Client: The target is SaV-like, from an uncultured Caudovirales phage: MDFNEYADQLIEEYNLCCKARPKHNAIDIQLLKDSVGKWASHLATQRSWGNDNEIAEACYQLAPRLKELKEQVIFEVLTNGTV

The starting nanobody is: QVQLVESGGGSVQPGGSLRLSCVVSGYTSSIFNIGWFRQVPGKGLEWVSGIYWSDSDTYYADSVKGRFTISQDNAKNTVYLQMNSLKPEDTAMYYCAALLRGDYFTGNFRYWGKGTQVTVSS

The two are predicted to dock like this:
Amino acid sequence: MDFNEYADQLIEEYNLCCKARPKHNAIDIQLLKDSVGKWASHLATQRSWGNDNEIAEACYQLAPRLKELKEQVIFEVLTNGTV
Amino acid sequence: QVQLVESGGGSVQPGGSLRLSCVVSGYTSSIFNIGWFRQVPGKGLEWVSGIYWSDSDTYYADSVKGRFTISQDNAKNTVYLQMNSLKPEDTAMYYCAALLRGDYFTGNFRYWGKGTQVTVSS
């Protein structure tokens, strides 16, 4: 299985989450961005230096954490940007 | 500007132990993580282990899990690699390297030490 395409998708999704502009009390989102950022950096490291299994494992570590971040970002946008 | 100086390499018999040190100086607030890498002559660099500078969380390559331990002494700006149960295939030049906060998406370690030789032979 080629995980490089999946890794490209995950990094792009993380970058989009980082561009989100939550409201003034968004310290929880920034802390989550920082926490997930460690896993994004780990994936980048394994893409540069790891084998296919190590890239796959890094994707598996990042994906669920990124899902949490995306859910929080979407919630903040919907709560603060529409009604 | 970050400088890294490795020490602690040497020769040891299989099953032996060594502890490598990496003394970090310069603008250490710019560091995101420190990695240990190794290179056997004629082969490419292999990532071995990493430690996040701010919280000391650690990561290991599968080939060294359970045998190597990376750690940090913040008071001395020093990162250690404790290598136990050494095997002949661990023979390599070992480098520590710094990944800066601005580069963490790239995996591009910007600053490197000169390396310390580890030789495991009977």

Consultant: Every structure and binding outcome here comes from prediction, with nothing measured.

Client: Numbering each chain sequentially, what does G107L do in the binder?

Consultant: Computed binding goes down. In CDR3, G107 makes a backbone hydrogen bond to target W49, and with leucine the model has no reliable placement for the binder. The loop may need glycine's small size or flexibility.

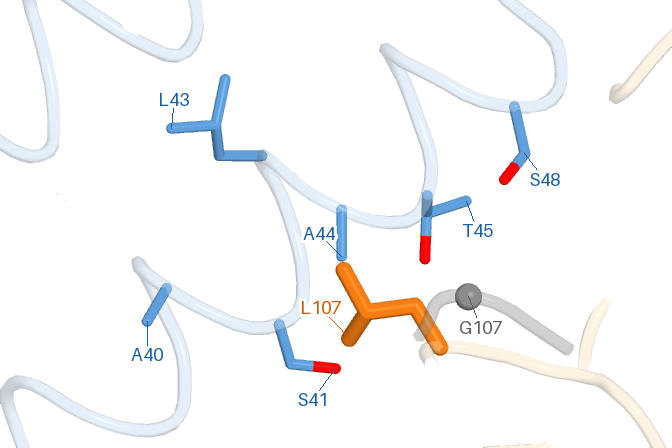
G107L overlaid on the earlier pose near target A44, T45 and S48, with the old side chain gray, the new orange and target residues blue. The close-ups each come from a single predicted structure, whose polar contacts are dashed; only those that persist from model to model count as bonds in the text.

Client: And F109M?

Consultant: It sends computed binding sharply down. This CDR3 phenylalanine rests against target T45, while the methionine variant docks uncertainly. A flexible chain may be a poor substitute for a flat ring.

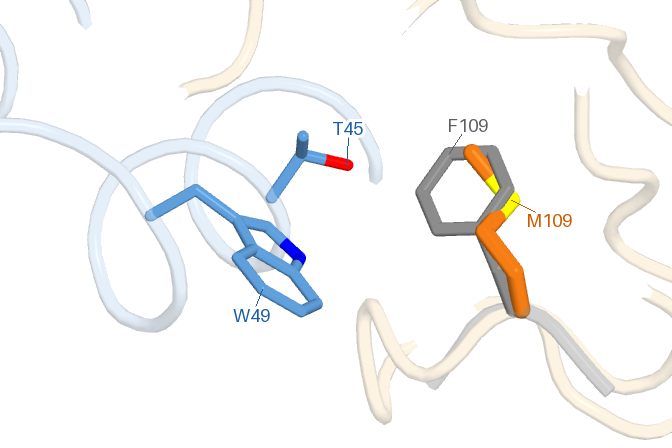
F109M overlaid on the earlier pose beside target T45 and W49.

Client: What about Y52L, F105Y and G107V together?

Consultant: Computed binding goes far down. In the baseline, CDR2's Y52 lies against target K38 and hydrogen-bonds to its backbone, while CDR3's F105 meets target Y14 and A40. Both change along with the glycine, so the unreliable docking cannot be pinned on one replacement.

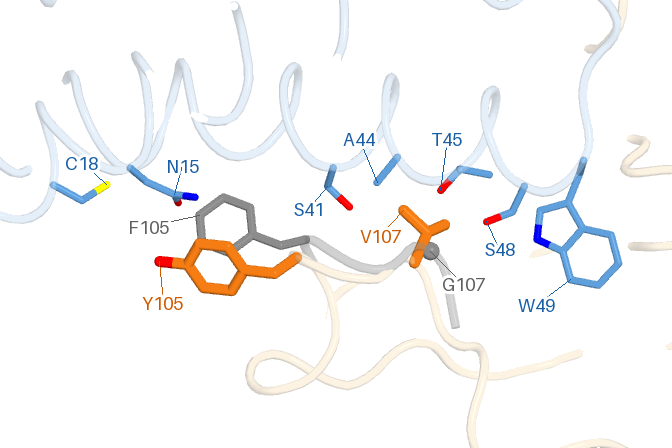
F105Y and G107V overlaid on the earlier pose near target N15, A44 and S48.

Client: How does Y59Q fare?

Consultant: Down goes computed binding, by a lot. Y59 in CDR2 leans on target W39 and H42, and glutamine yields no dependable arrangement. Its shorter, polar side chain may cover those rings poorly.

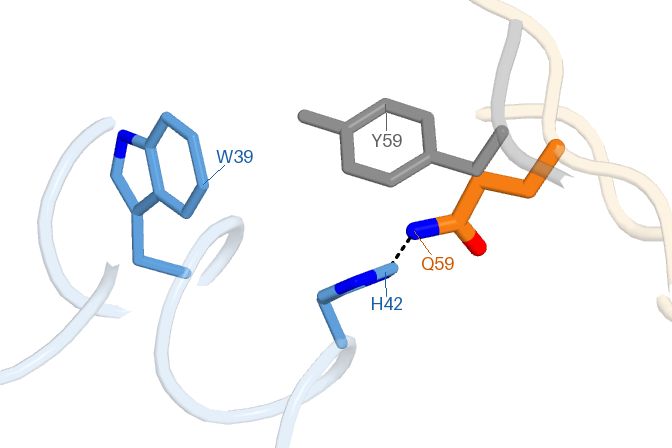
Y59Q beside target W39 and H42.

Client: What happens with N33E and W53P?

Consultant: Computed binding goes steeply down. Neither N33 in CDR1 nor W53 in CDR2 touches the target consistently, so lost contacts do not explain the uncertain docking. The added charge or the proline might disturb the loops.

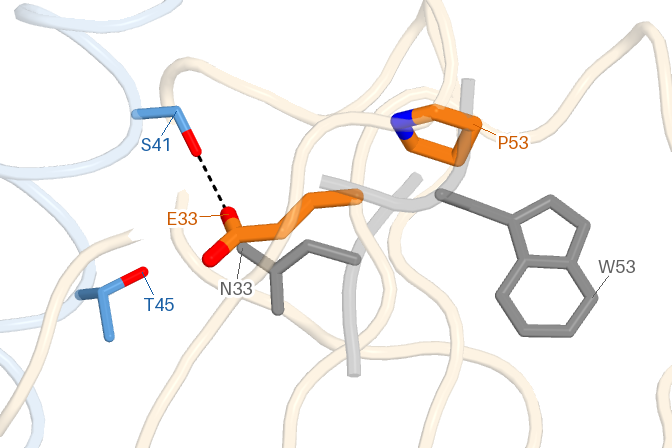
N33E and W53P with target S41 and T45.

Client: And Y52Q, Y59W and G107T?

Consultant: This step takes computed binding far down, leaving the complex unsettled. It alters the binder's contacts with target K38, W39, H42 and W49 at once. Threonine may crowd the glycine site, but its effect is not isolated.

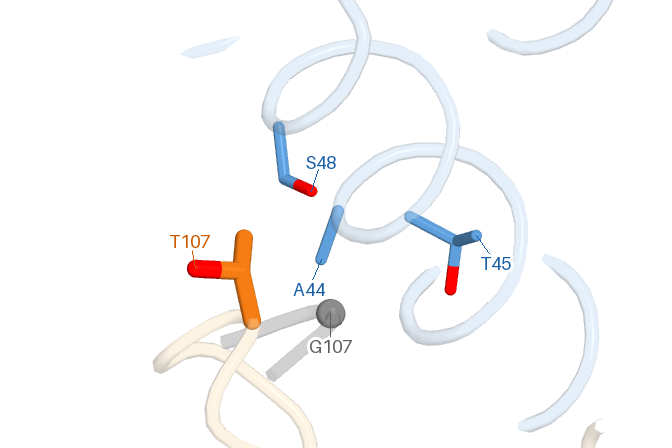
G107T near target A44, T45 and S48.

Client: What comes of Y52F, W53L and T106L?

Consultant: Computed binding goes down. Phenylalanine drops the hydroxyl from the ring beside target K38, position 53 has no regular contact to lose, and leucine replaces a CDR3 threonine whose backbone bonds to target S48. The docking is too doubtful to show which matters.

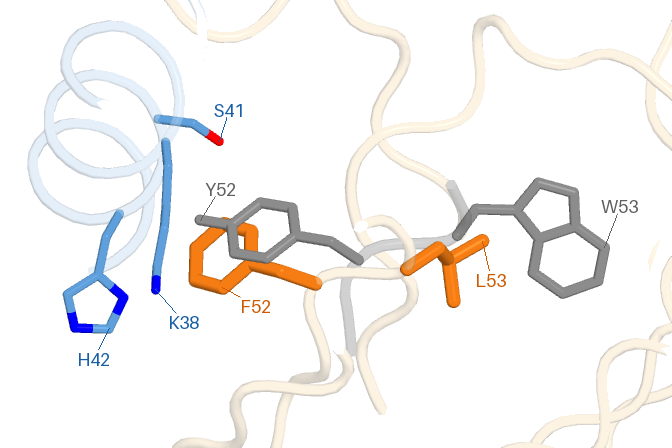
Y52F and W53L near target K38, S41 and H42.

Client: How about F109L?

Consultant: With leucine, computed binding goes far down. As with methionine, the ring against target T45 is gone and no trustworthy fit emerges. Being hydrophobic is apparently not enough here.

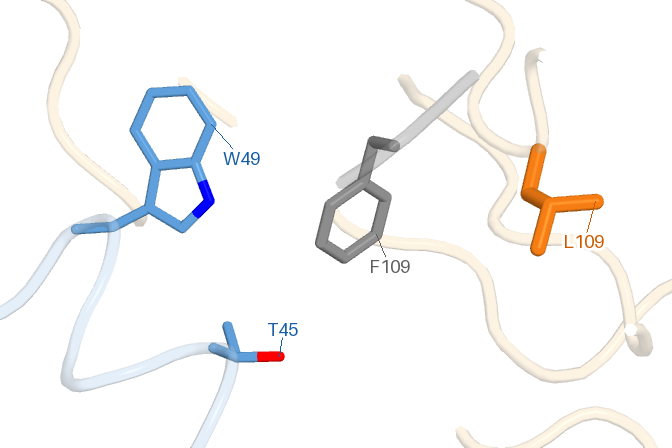
F109L overlaid on the earlier pose beside target T45 and W49.

Client: What do F32Y and Y52F do?

Consultant: Computed binding goes up, and this pair becomes the baseline. In CDR1, Y32 keeps the old ring's contact with target S41. F52 still lies against target K38 but loses the hydrogen bond to its backbone, which suggests that bond is dispensable. These contacts do not explain the gain, and neither replacement is tested alone.

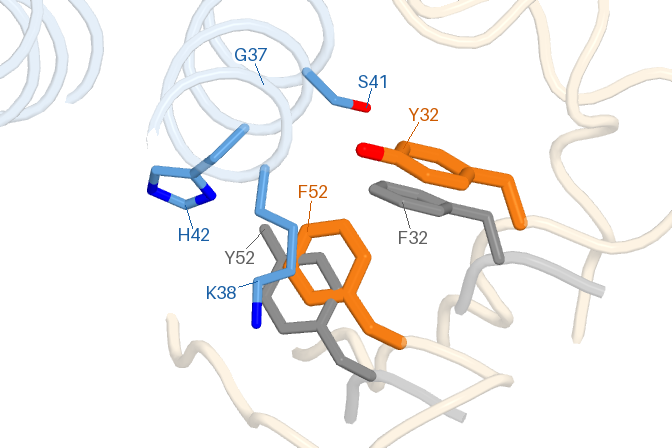
F32Y and Y52F near target G37, K38, S41 and H42.

Client: From there, F52E and T106E?

Consultant: They drive computed binding far down, with no clear docking. Glutamate might seem a good partner for target K38, but it removes the ring lying along that lysine. A second charge arrives where the binder's backbone bonds to target S48, so either could be responsible.

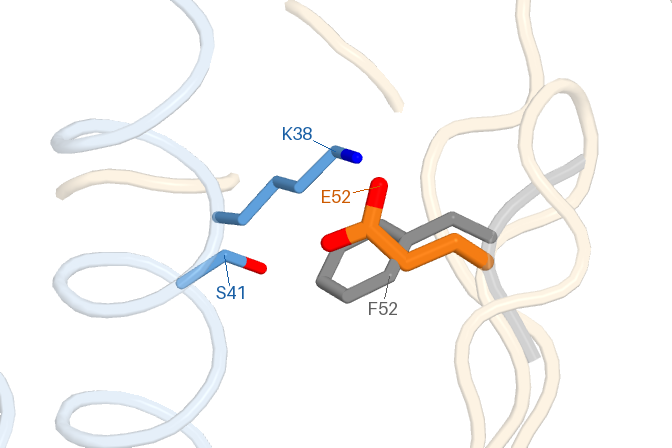
F52E beside target K38 and S41.

Client: And Y59S, T106W and F109R?

Consultant: Computed binding goes down heavily. Serine offers little surface to target W39 and H42, tryptophan adds bulk near target S48, and arginine replaces the ring on target T45. Any of these could account for the binder's uncertain placement.

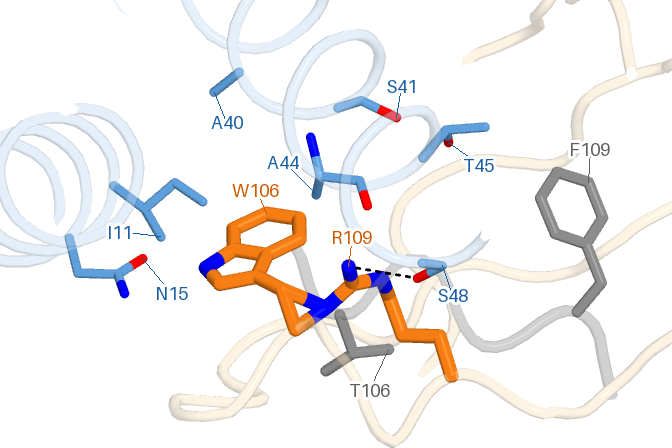
T106W and F109R near target A44, T45 and S48.

Client: What about F52R, D55Y and F105W?

Consultant: Again computed binding goes far down, and the docking is unreliable. Arginine puts a positive charge by target K38, just as CDR2's D55 loses its salt bridge to that lysine. Tryptophan enlarges F105, which in this baseline only grazes target I11, N15 and A44. Repulsion and crowding are both plausible.

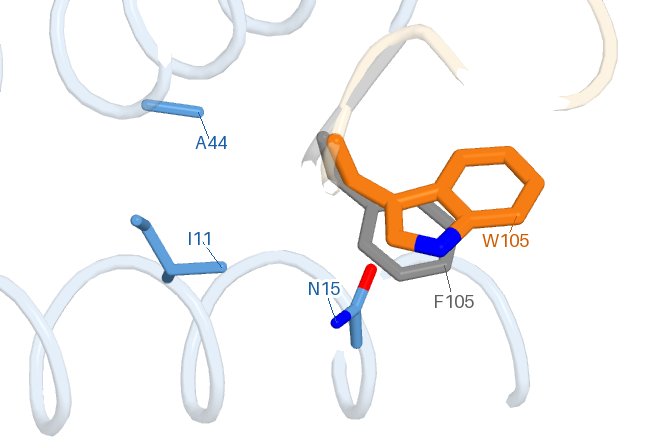
F105W overlaid on the earlier pose near target I11, N15 and A44.

Client: How do D55W and F105T fare?

Consultant: The pair pulls computed binding far down. The salt bridge to target K38 is again removed, and a small polar residue replaces the ring near target I11, N15 and A44. Without a credible complex, their effects cannot be separated.

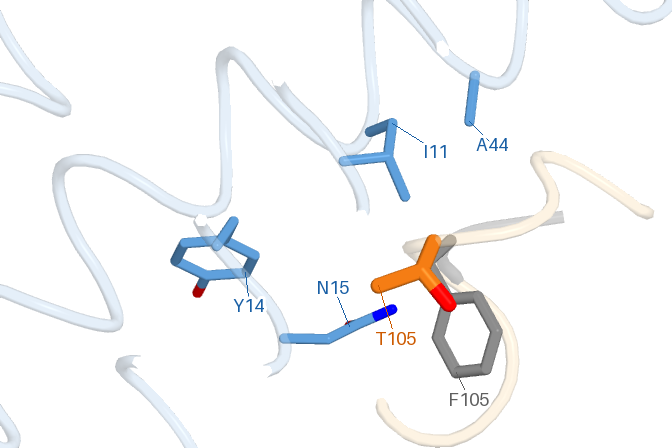
F105T near target I11, Y14, N15 and A44.

Client: And Y59K?

Consultant: Up goes computed binding, so K59 joins the baseline. Lysine keeps tyrosine's contacts with target W39 and H42, although binder Y104 stops packing against target S41. Lysine's long hydrocarbon stretch and positive tip may suit those rings, especially tryptophan's, in a way glutamine cannot.

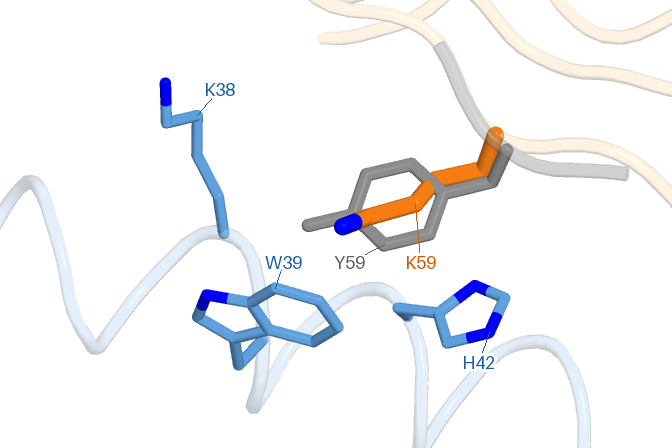
Y59K beside target K38, W39 and H42.

Client: What happens with W53L, L99K and F105L?

Consultant: Computed binding goes up, and all three enter the baseline. In CDR3, L99 only brushes target S41, whereas K99 hydrogen-bonds to S41, including its backbone, and to target T45. F105, by now against target I11 and N15, gives way to a leucine nestled against Y14, N15 and A40. Position 53 still has no lasting contact. Lysine reaching those polar groups is an appealing explanation, but the step does not isolate it.

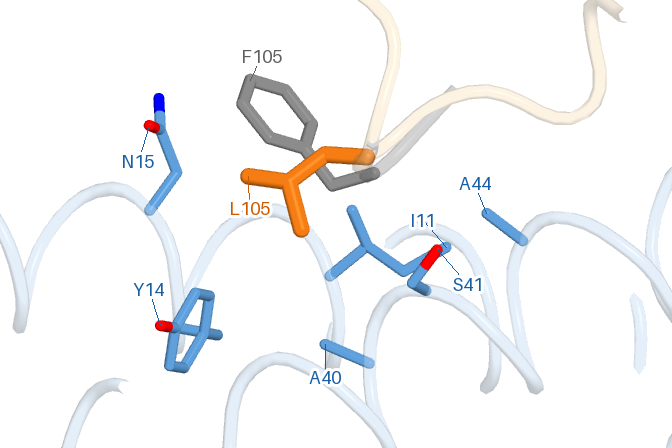
F105L among target I11, Y14, N15, A40 and A44.

Client: What about F52L, Y104I and F109M?

Consultant: Computed binding goes a long way down, with no convincing fit. The binder loses its rings against target K38 and T45, along with CDR3's Y104, which rests on target Y14 and bonds through its backbone to S41. F109M is already costly alone, so this says little about the others.

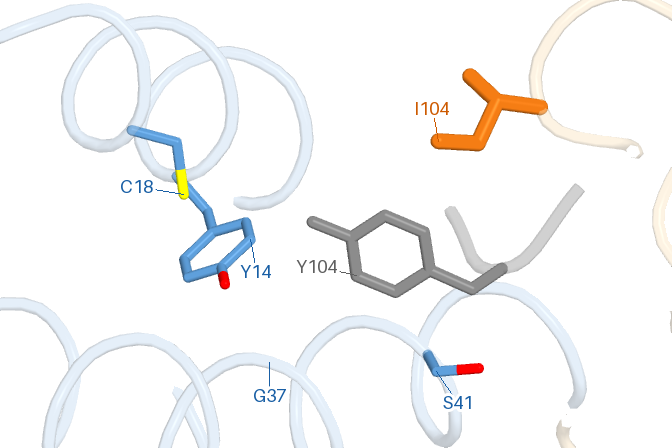
Y104I overlaid on the earlier pose near target Y14, C18, G37 and S41.

Client: And F52S with Y104F?

Consultant: These send computed binding far down and leave the docking in doubt. Serine removes most of the surface against target K38, while phenylalanine keeps the ring by target Y14 but lacks the hydroxyl. The first looks more disruptive, though that is an inference.

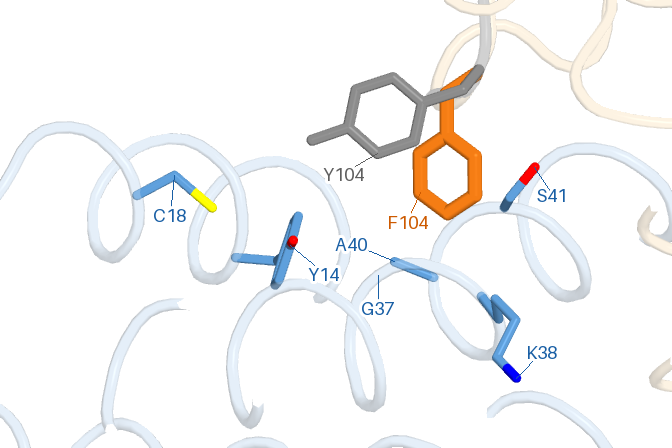
Y104F overlaid on the earlier pose near target Y14, G37, K38 and S41.

Client: Which design comes out best overall?

Consultant: The one carrying F32Y, Y52F, W53L, Y59K, L99K and F105L. Its computed binding is far above the start's, and its interface is confidently predicted: QVQLVESGGGSVQPGGSLRLSCVVSGYTSSIYNIGWFRQVPGKGLEWVSGIFLSDSDTKYADSVKGRFTISQDNAKNTVYLQMNSLKPEDTAMYYCAAKLRGDYLTGNFRYWGKGTQVTVSS

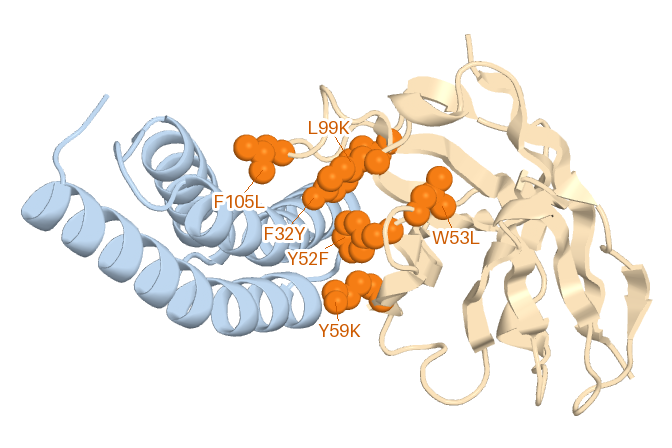
The whole final complex, with the target pale blue, the binder pale orange and side chains differing from the start as orange spheres.

Client: What does this target want from a binder?

Consultant: The predictions favor a snug cover for its helical face. Around target K38, that means a ring at binder 52, a salt bridge from D55, and Y32, which in the best design bonds to K38's backbone and touches target S41. They favor lysine at 59 against target W39 and H42, and a long hydrogen-bond donor, K99, reaching target S41 and T45. Binder Y104 and L105 supply hydrophobic surface around target Y14, while the F109 ring covers target T45.

Target W49 takes a backbone bond from G107 and is surrounded by the framework's F37, L45, W47 and W112, with W47 also covering target H42, T45 and Q46. Those framework residues are never varied, nor is binder D62, which sits near the like-charged target E54.

The predictions argue most directly against leucine at 107, methionine or leucine at 109, and glutamine at 59. Removing the ring at 52 or the acid at 55, or replacing Y104 or T106, also looks unfavorable, though only in combination with other replacements.